The binder, a nanobody, covered a patch of helices and loops on an XRE family transcriptional regulator, where hydrophobic side chains lay beside a polar, partly acidic stretch and the end of the chain.

Target sequence: MTDPDDRFGMPDSAFKSARESHGLNSPVFRAGMYVPSRHEVATLSAAKLLPIVVDWMWESPSELIPNNDQISQLRAILLSRPDAAAPEVRELIVACEDYLKV

Starting nanobody: QVKLEESGGGLVQAGGSLRLSCAASGSTSGIFAMGWFRQAPGKEREFVADIRFARDKTYYADSVKGRFTIYRDNYKNTVYLQMNSLKPEDTAVYYCNAYDNARNIRYWGQGTQVTVSS

Structure prediction before any mutation:
């Protein structure tokens, strides 16, 4: 059973390196520093998810740039949601597909 | 598969400027981002700046914002780091980095020394 708190296997060392490299021992949060958990992708409203996912894709620090396997897994969770047909969730699915084309 | 060659390091007085270059060769079509990390003696390597090719977006560590500018030459697979208003704390070996996120591979250059004297 995949850990619902798992953040797509992003290693703790990548978060540590990103915080240290960006001088982020301060409490200031930045766009793209937040990698969603599997549970969050499955359960948050699309309105809350969209900026999180888009920022992770395009605004993340170098150490946290998602690989294609991570975004493929994220897309698979979105497709399995009960509301996968809703336009807002489809927007997230399309965002994943656009990222994977790159 | 990808080879990175840095140049442009050296010794400069505080307040001065340098421009680093990094040229990528080989199987470069999968590169998502290129940029620089730096490592001072006794410290862990830290991020400096990168440019993401898909959206041509740039990112900077807080310590270099407003002083450093990263940009690319689309014709040569080359990324430049213009470093202005240099401080002694910028002294480090600067490493070019390229990330192929489809293969999850990071490529590193050999490093170029930047030394900023007061």
């Amino acid at each position: 059973m995949t850990d619902p708190d798992d953040r797509f296997g992003m290693p703790d060392s990548a978060f540590k390196s990103a915080r240290e490299s960006h001088g982020l021992n301060s409490p200031v949060f930045r766009a793209g520093m937040y990698v969603p958990s599997r549970h969050e992708v499955a359960t948050l409203s699309a309105a809350k998810l969209l900026p999180i996912v888009v920022d992770w894709m395009w605004e993340s620090p170098s150490e946290l740039i998602p690989n294609n396997d991570q975004i493929s897994q994220l897309r698979a969770i979105l497709l399995s949601r009960p509301d996968a047909a809703a336009p807002e969730v489809r927007e997230l699915i399309v965002a994943c597909e656009d990222y994977l084309k790159v | 598969q990808v080879k990175l060659e840095e140049s442009g390091g050296g010794l400069v007085q505080a307040g001065g400027s340098l421009r680093l270059s990094c040229a990528a060769s080989g199987s470069t079509s999968g590169i998502f981002a290129m940029g620089w990390f730096r490592q001072a003696p006794g410290k862990e390597r830290e991020f400096v700046a990168d440019i993401r090719f898909a959206r041509d977006k740039t990112y900077y560590a807080d310590s270099v914002k407003g002083r450093f500018t990263i940009y690319r030459d689309n014709y040569k697979n080359t990324v430049y780091l213009q470093m202005n208003s240099l401080k002694p704390e910028d002294t480090a070996v600067y490493y070019c980095n390229a990330y192929d996120n489809a293969r999850n591979i990071r490529y590193w250059g050999q490093g170029t020394q930047v030394t900023v004297s007061s």

Numbering runs sequentially along each chain rather than by an antibody scheme. All structures and outcomes here were computed, and none was measured. Each step swapped binder residues in the best design so far, and only swaps described as kept were carried forward.

## Step 1: F32V

Binder Phe32, in CDR1, rested against target Trp58, Ile65, Tyr99 and Val102. F32V was predicted to weaken binding greatly. No reliable pose emerged, perhaps because valine was too short to span this hydrophobic patch.

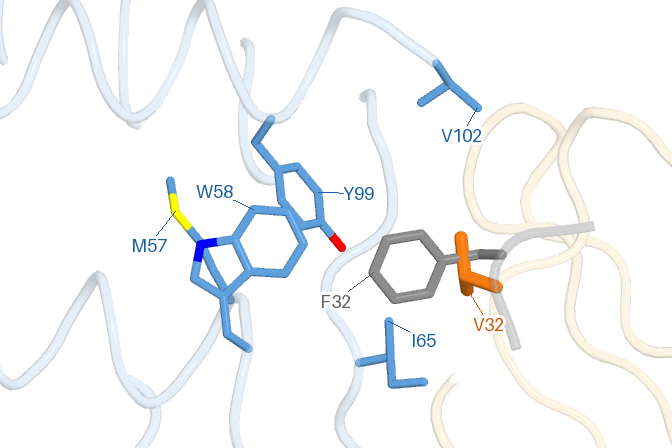
F32V beside target Trp58, Ile65, Tyr99 and Val102, with the old side chain gray, the new one orange and target residues blue. Here and below, any dashes link polar atoms that lie close in one sampled model; the text follows the consensus of the predictions, so the two can differ.

## Step 2: N101T

In CDR3, Asn101 hydrogen-bonded to target Tyr99 and the Pro66 backbone, and paired backbone to backbone with target Asn68. Predicted affinity increased with N101T, which was kept. Threonine preserved the backbone pairing and leaned on target Asn67, while binder Tyr59 gained contact with target Ser60. The added packing may have outweighed the lost hydrogen bonds.

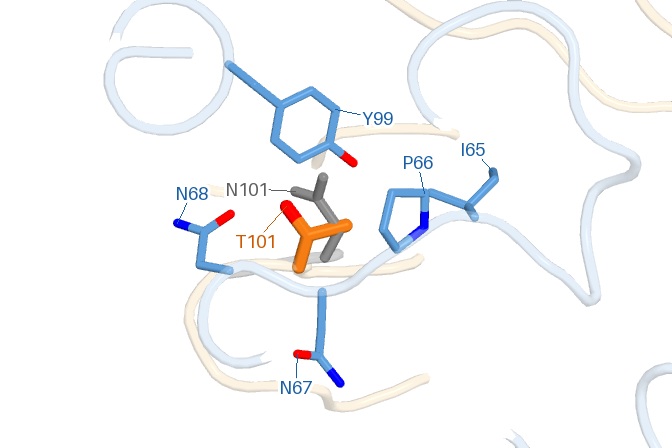
N101T with target Pro66, Asn67, Asn68 and Tyr99.

## Step 3: D50E and K57I

These CDR2 swaps replaced Asp50, hydrogen-bonded to target Ser62, and Lys57, salt-bridged to target Glu59. The pair was expected to hurt badly. Glu50 still bonded to target Ser62, while Ile57 traded the bridge for contact with target Trp58. Crowding by the longer acid or a poorly suited isoleucine could have been responsible.

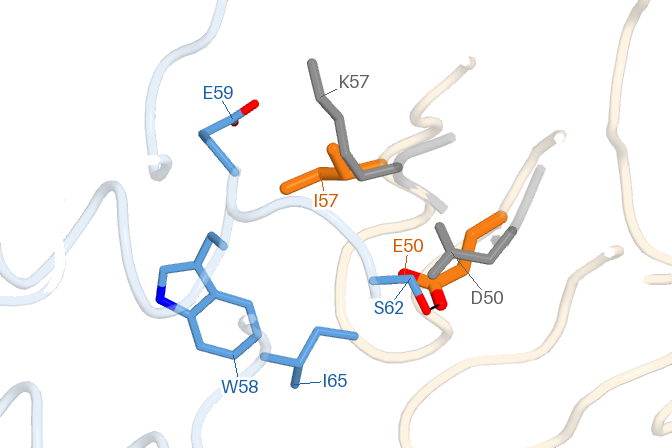
D50E and K57I with target Trp58, Glu59 and Ser62.

## Step 4: A33K and A102I

Ala33 in CDR1 only grazed target Ile65, as Ala102 in CDR3 did target Asn68. Together, A33K and A102I were predicted to destabilize the complex severely. The binder could not be placed reliably, suggesting that at least one site lacked room for a larger side chain.

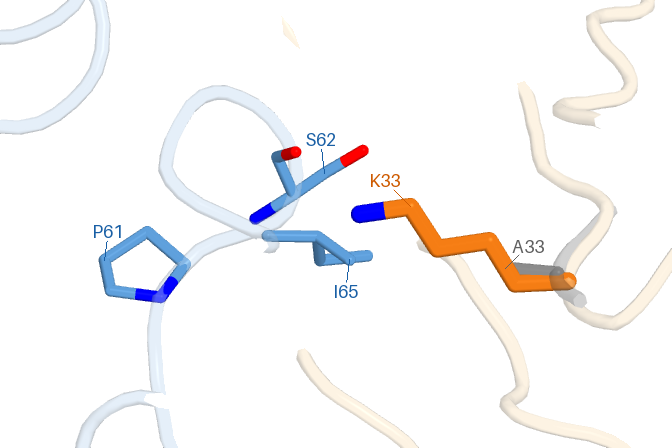
A33K, laid onto the earlier design's pose, near target Pro61, Ser62 and Ile65.

## Step 5: R52Q and R55Y

In CDR2, Arg52 hydrogen-bonded to the target's Ser60 backbone and touched its Ile65, while Arg55 lay against target Trp58. Predicted affinity decreased sharply with R52Q and R55Y. Both new residues reproduced those contacts, although binder Tyr59 stopped packing against target Ser60. The contacts explained little, but losing positive charge near an acidic surface may have mattered.

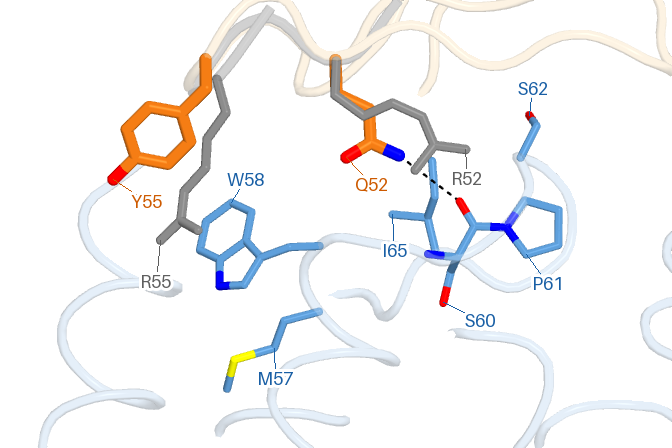
R52Q and R55Y with target Trp58, Ser60 and Ile65.

## Step 6: R106I

Arg106 in CDR3 donated a hydrogen bond to the backbone of target Ser62. R106I was predicted to diminish binding greatly, and no dependable pose remained. Isoleucine's short, nonpolar side chain cannot make that bond, which probably contributed.

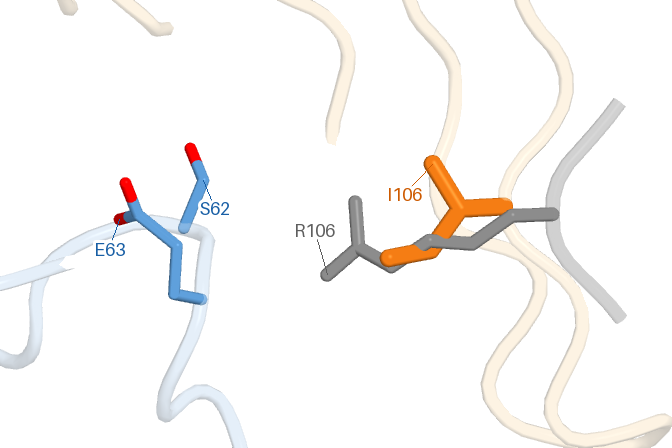
R106I with target Ser62 and Glu63.

## Step 7: D50N and Y59F

Binder Asp50 bonded to target Ser62. Tyr59, also in CDR2, nestled among target His22, Glu59, Ser60 and Pro61, hydrogen-bonding to Glu59 and Ser60. D50N with Y59F was predicted to weaken binding substantially. Both new residues still touched the target but made no hydrogen bonds to it. Elsewhere, binder Phe47 and Arg52 gained contacts, while binder Lys65 approached the like-charged target Arg30. The lost bonds may have been costly, though neither swap was tested alone.

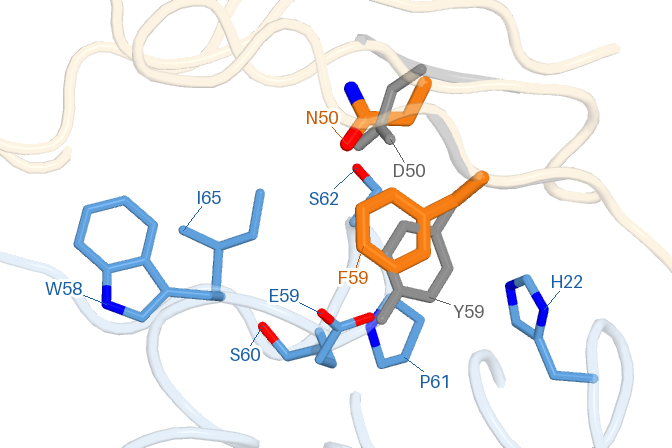
D50N and Y59F with target His22, Glu59, Ser60 and Ser62.

## Step 8: F32E and N104Y

Binder Phe32 covered the patch around target Trp58, and Asn104 in CDR3 touched target Asn67. Combining F32E and N104Y was expected to hurt severely. The modelled arrangement became uncertain. A charge on the hydrophobic patch was a plausible cause, as was the tyrosine's bulk.

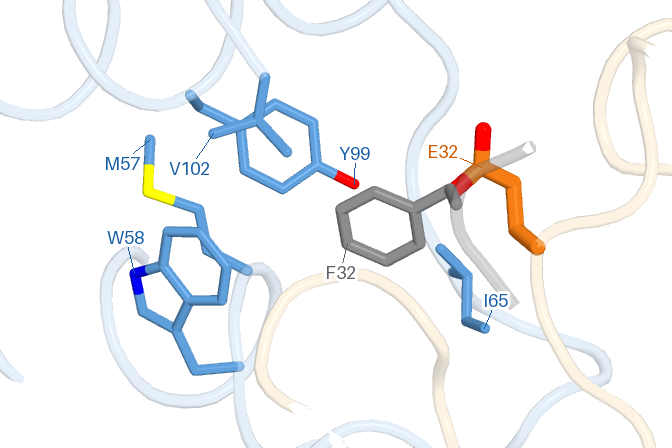
F32E with target Trp58, Ile65, Tyr99 and Val102.

## Step 9: K57E and Y59F

Binder Lys57 formed a salt bridge with target Glu59, and binder Tyr59 hydrogen-bonded to the same loop. K57E with Y59F was predicted to boost binding, and both were kept. Glu57 now sat near the like-charged target Glu59, which was also the only packing partner left to Phe59. These contacts did not explain the gain. Since Y59F also appeared in step 7, the accompanying swap apparently made the difference.

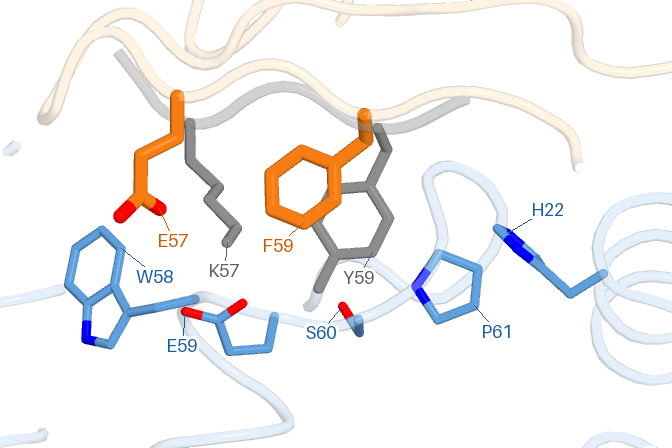
K57E and Y59F with target His22, Trp58, Glu59 and Ser60.

## Step 10: R52H and R55G

Binder Arg52 engaged the target's Ser60 backbone and Ile65, and binder Arg55 flanked target Trp58. R52H with R55G was predicted to destabilize the complex greatly. No trustworthy pose was found. Both swaps sacrificed reach and positive charge, either of which may have helped seat CDR2.

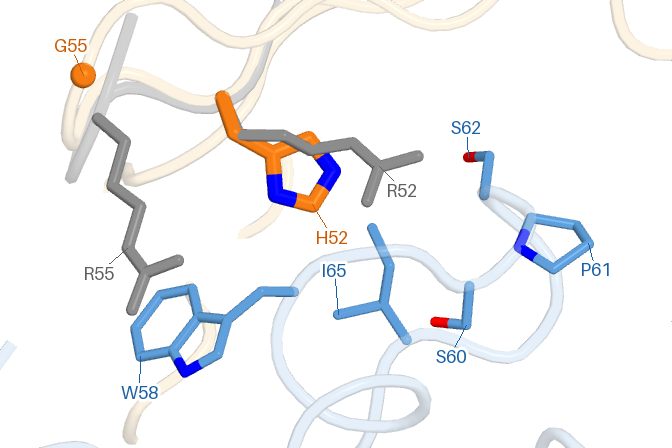
R52H and R55G, laid onto the earlier design's pose, near target Trp58, Ser60 and Ile65.

## Step 11: F59L

The ring of binder Phe59 lay against target Glu59. With F59L, predicted affinity decreased. Leucine touched target His22 and Pro61 instead, suggesting that a flat aromatic ring fitted better along target Glu59.

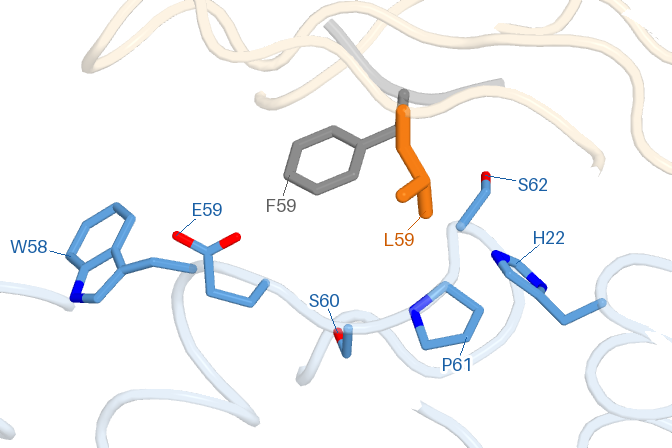
F59L with target His22, Glu59 and Pro61.

## Step 12: T101K

Binder Thr101 now held the target only through its backbone bond with Asn68. T101K was predicted to strengthen binding and was kept. Lysine retained that bond, added another to target Asn68, and both packed against target Tyr99 and Val102 and bonded to their backbones. Its length probably let the amine reach oxygen atoms at the end of the target chain.

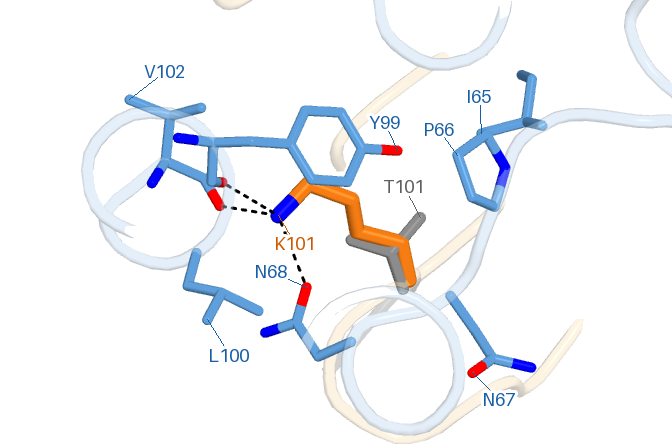
T101K with target Asn68, Tyr99 and Val102.

## Step 13: F32L and Y99H

Binder Phe32 contacted target Trp58, Ile65 and Tyr99, while the binder's own Tyr99, in CDR3, touched target Ile65. F32L with Y99H was predicted to diminish binding sharply. The pose changed: Leu32 met target Trp58 and Val102, and His99 took up the former partners of Phe32 and bonded to the target's Met57 backbone. The original rings may have jointly supported a more favorable orientation.

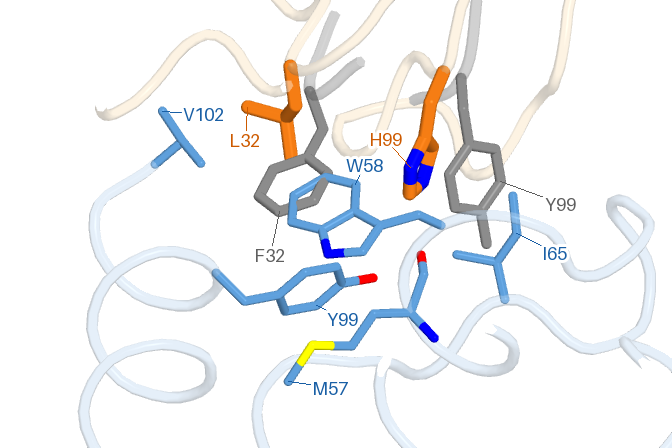
F32L and Y99H near target Met57, Trp58 and Ile65, with the old binder laid onto the new pose.

## Step 14: K101R and R106H

Binder Lys101 linked target Asn68, Tyr99 and Val102, and binder Arg106 bonded to target Ser62. Predicted affinity decreased steeply with K101R and R106H. Arg101 retained much of the network but lost the backbone pairing, and His106 made no lasting contact. Binder Phe32 and Ala54 also lost some packing. Releasing target Ser62 may have contributed, as in step 6.

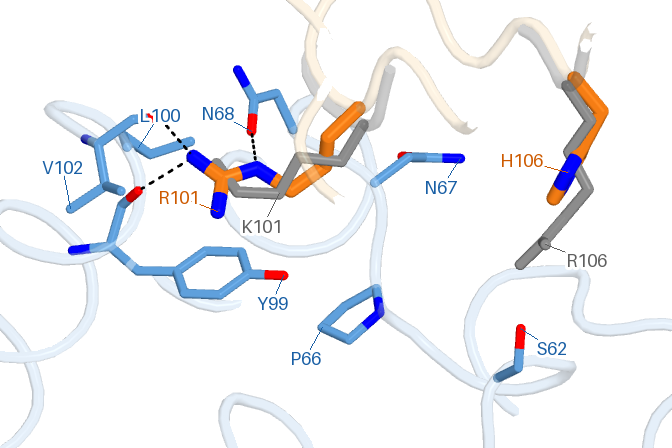
K101R and R106H with target Ser62, Asn68, Tyr99 and Val102.

## Step 15: K101H and N104H

Binder Lys101 reached the end of the target chain, while binder Asn104 rested on target Asn67. Swapping both for histidine was expected to hurt greatly. No convincing complex resulted, possibly because rigid rings could not follow the paths of the original side chains.

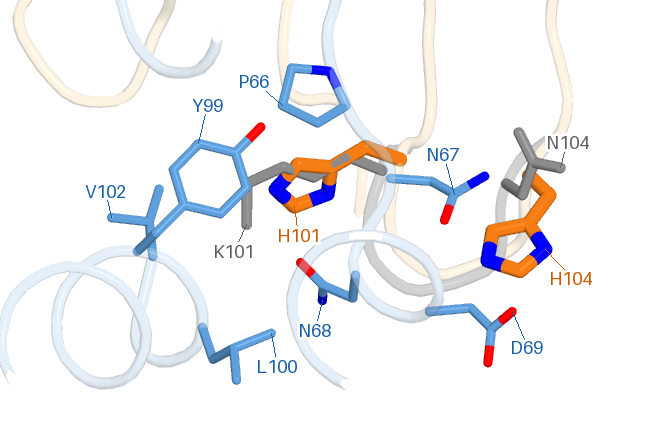
K101H and N104H with target Asn67, Asn68, Tyr99 and Val102.

## Step 16: K101N

K101N restored the starting residue in place of the lysine that engaged target Asn68, Tyr99 and Val102. It was predicted to weaken binding. Asparagine maintained the backbone pairing and bonded to target Tyr99 but no longer reached target Val102, supporting the inference that lysine's length mattered.

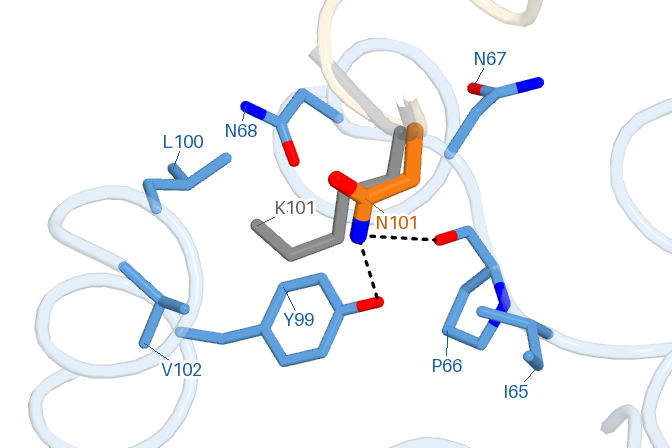
K101N with target Asn68, Tyr99 and Val102.

## Step 17: F32I and N104H

Binder Phe32 sat against target Trp58, Ile65 and Tyr99, and binder Asn104 against target Asn67. F32I with N104H was predicted to destabilize the complex severely. The binder's placement was unresolved. As with valine, a branched side chain may have been a poor substitute for the ring, although N104H could also have contributed.

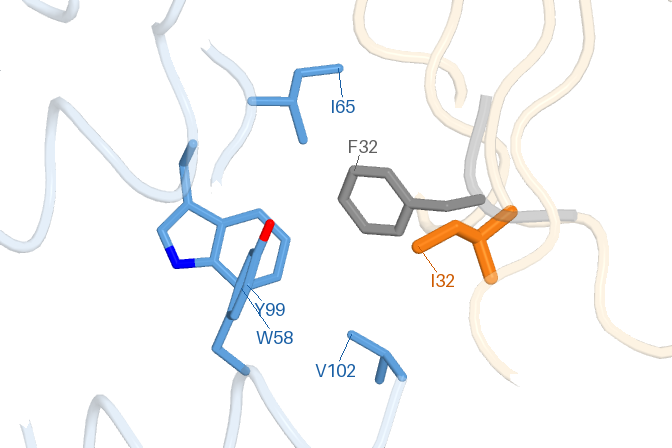
F32I, laid onto the earlier design's pose, near target Trp58, Ile65 and Tyr99.

## The final design

The best design overall came from step 12. It differed from the start by K57E, Y59F and N101K, had a confidently modelled interface, and was predicted to bind far more strongly.

Final nanobody: QVKLEESGGGLVQAGGSLRLSCAASGSTSGIFAMGWFRQAPGKEREFVADIRFARDETFYADSVKGRFTIYRDNYKNTVYLQMNSLKPEDTAVYYCNAYDKARNIRYWGQGTQVTVSS

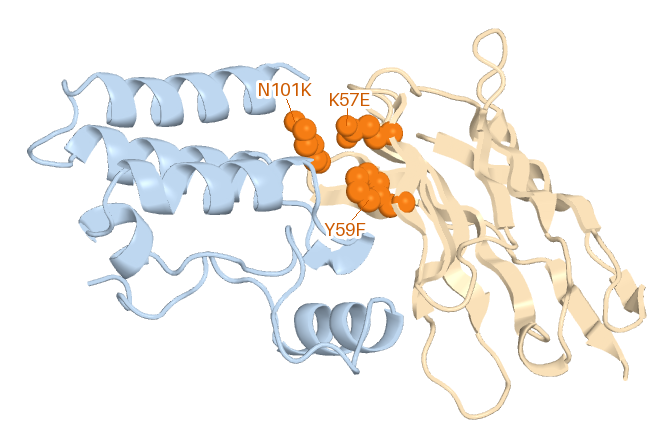
The final complex, with the target pale blue, the binder pale orange and side chains that differ from the start as orange spheres.

## What the target wants

The predictions favored phenylalanine at binder position 32, over target Trp58, Ile65 and Tyr99, with binder Tyr99 alongside. In CDR3 they favored long hydrogen-bond donors: Lys101 reaching the end of the target chain while its backbone paired with target Asn68, and Arg106 holding target Ser62. In CDR2, an aromatic ring at 59 was preferred to leucine. Support for binder Asp50, Arg52, Arg55, Glu57, Tyr99 and Asn104 came only from paired swaps, and the salt bridge from position 57 appeared dispensable.

The predictions argued against valine at binder position 32, isoleucine at 106 and shortening Lys101. Paired swaps added less certain warnings against other aliphatic or acidic residues at 32, enlarging both Ala33 and Ala102, and removing both CDR2 arginines.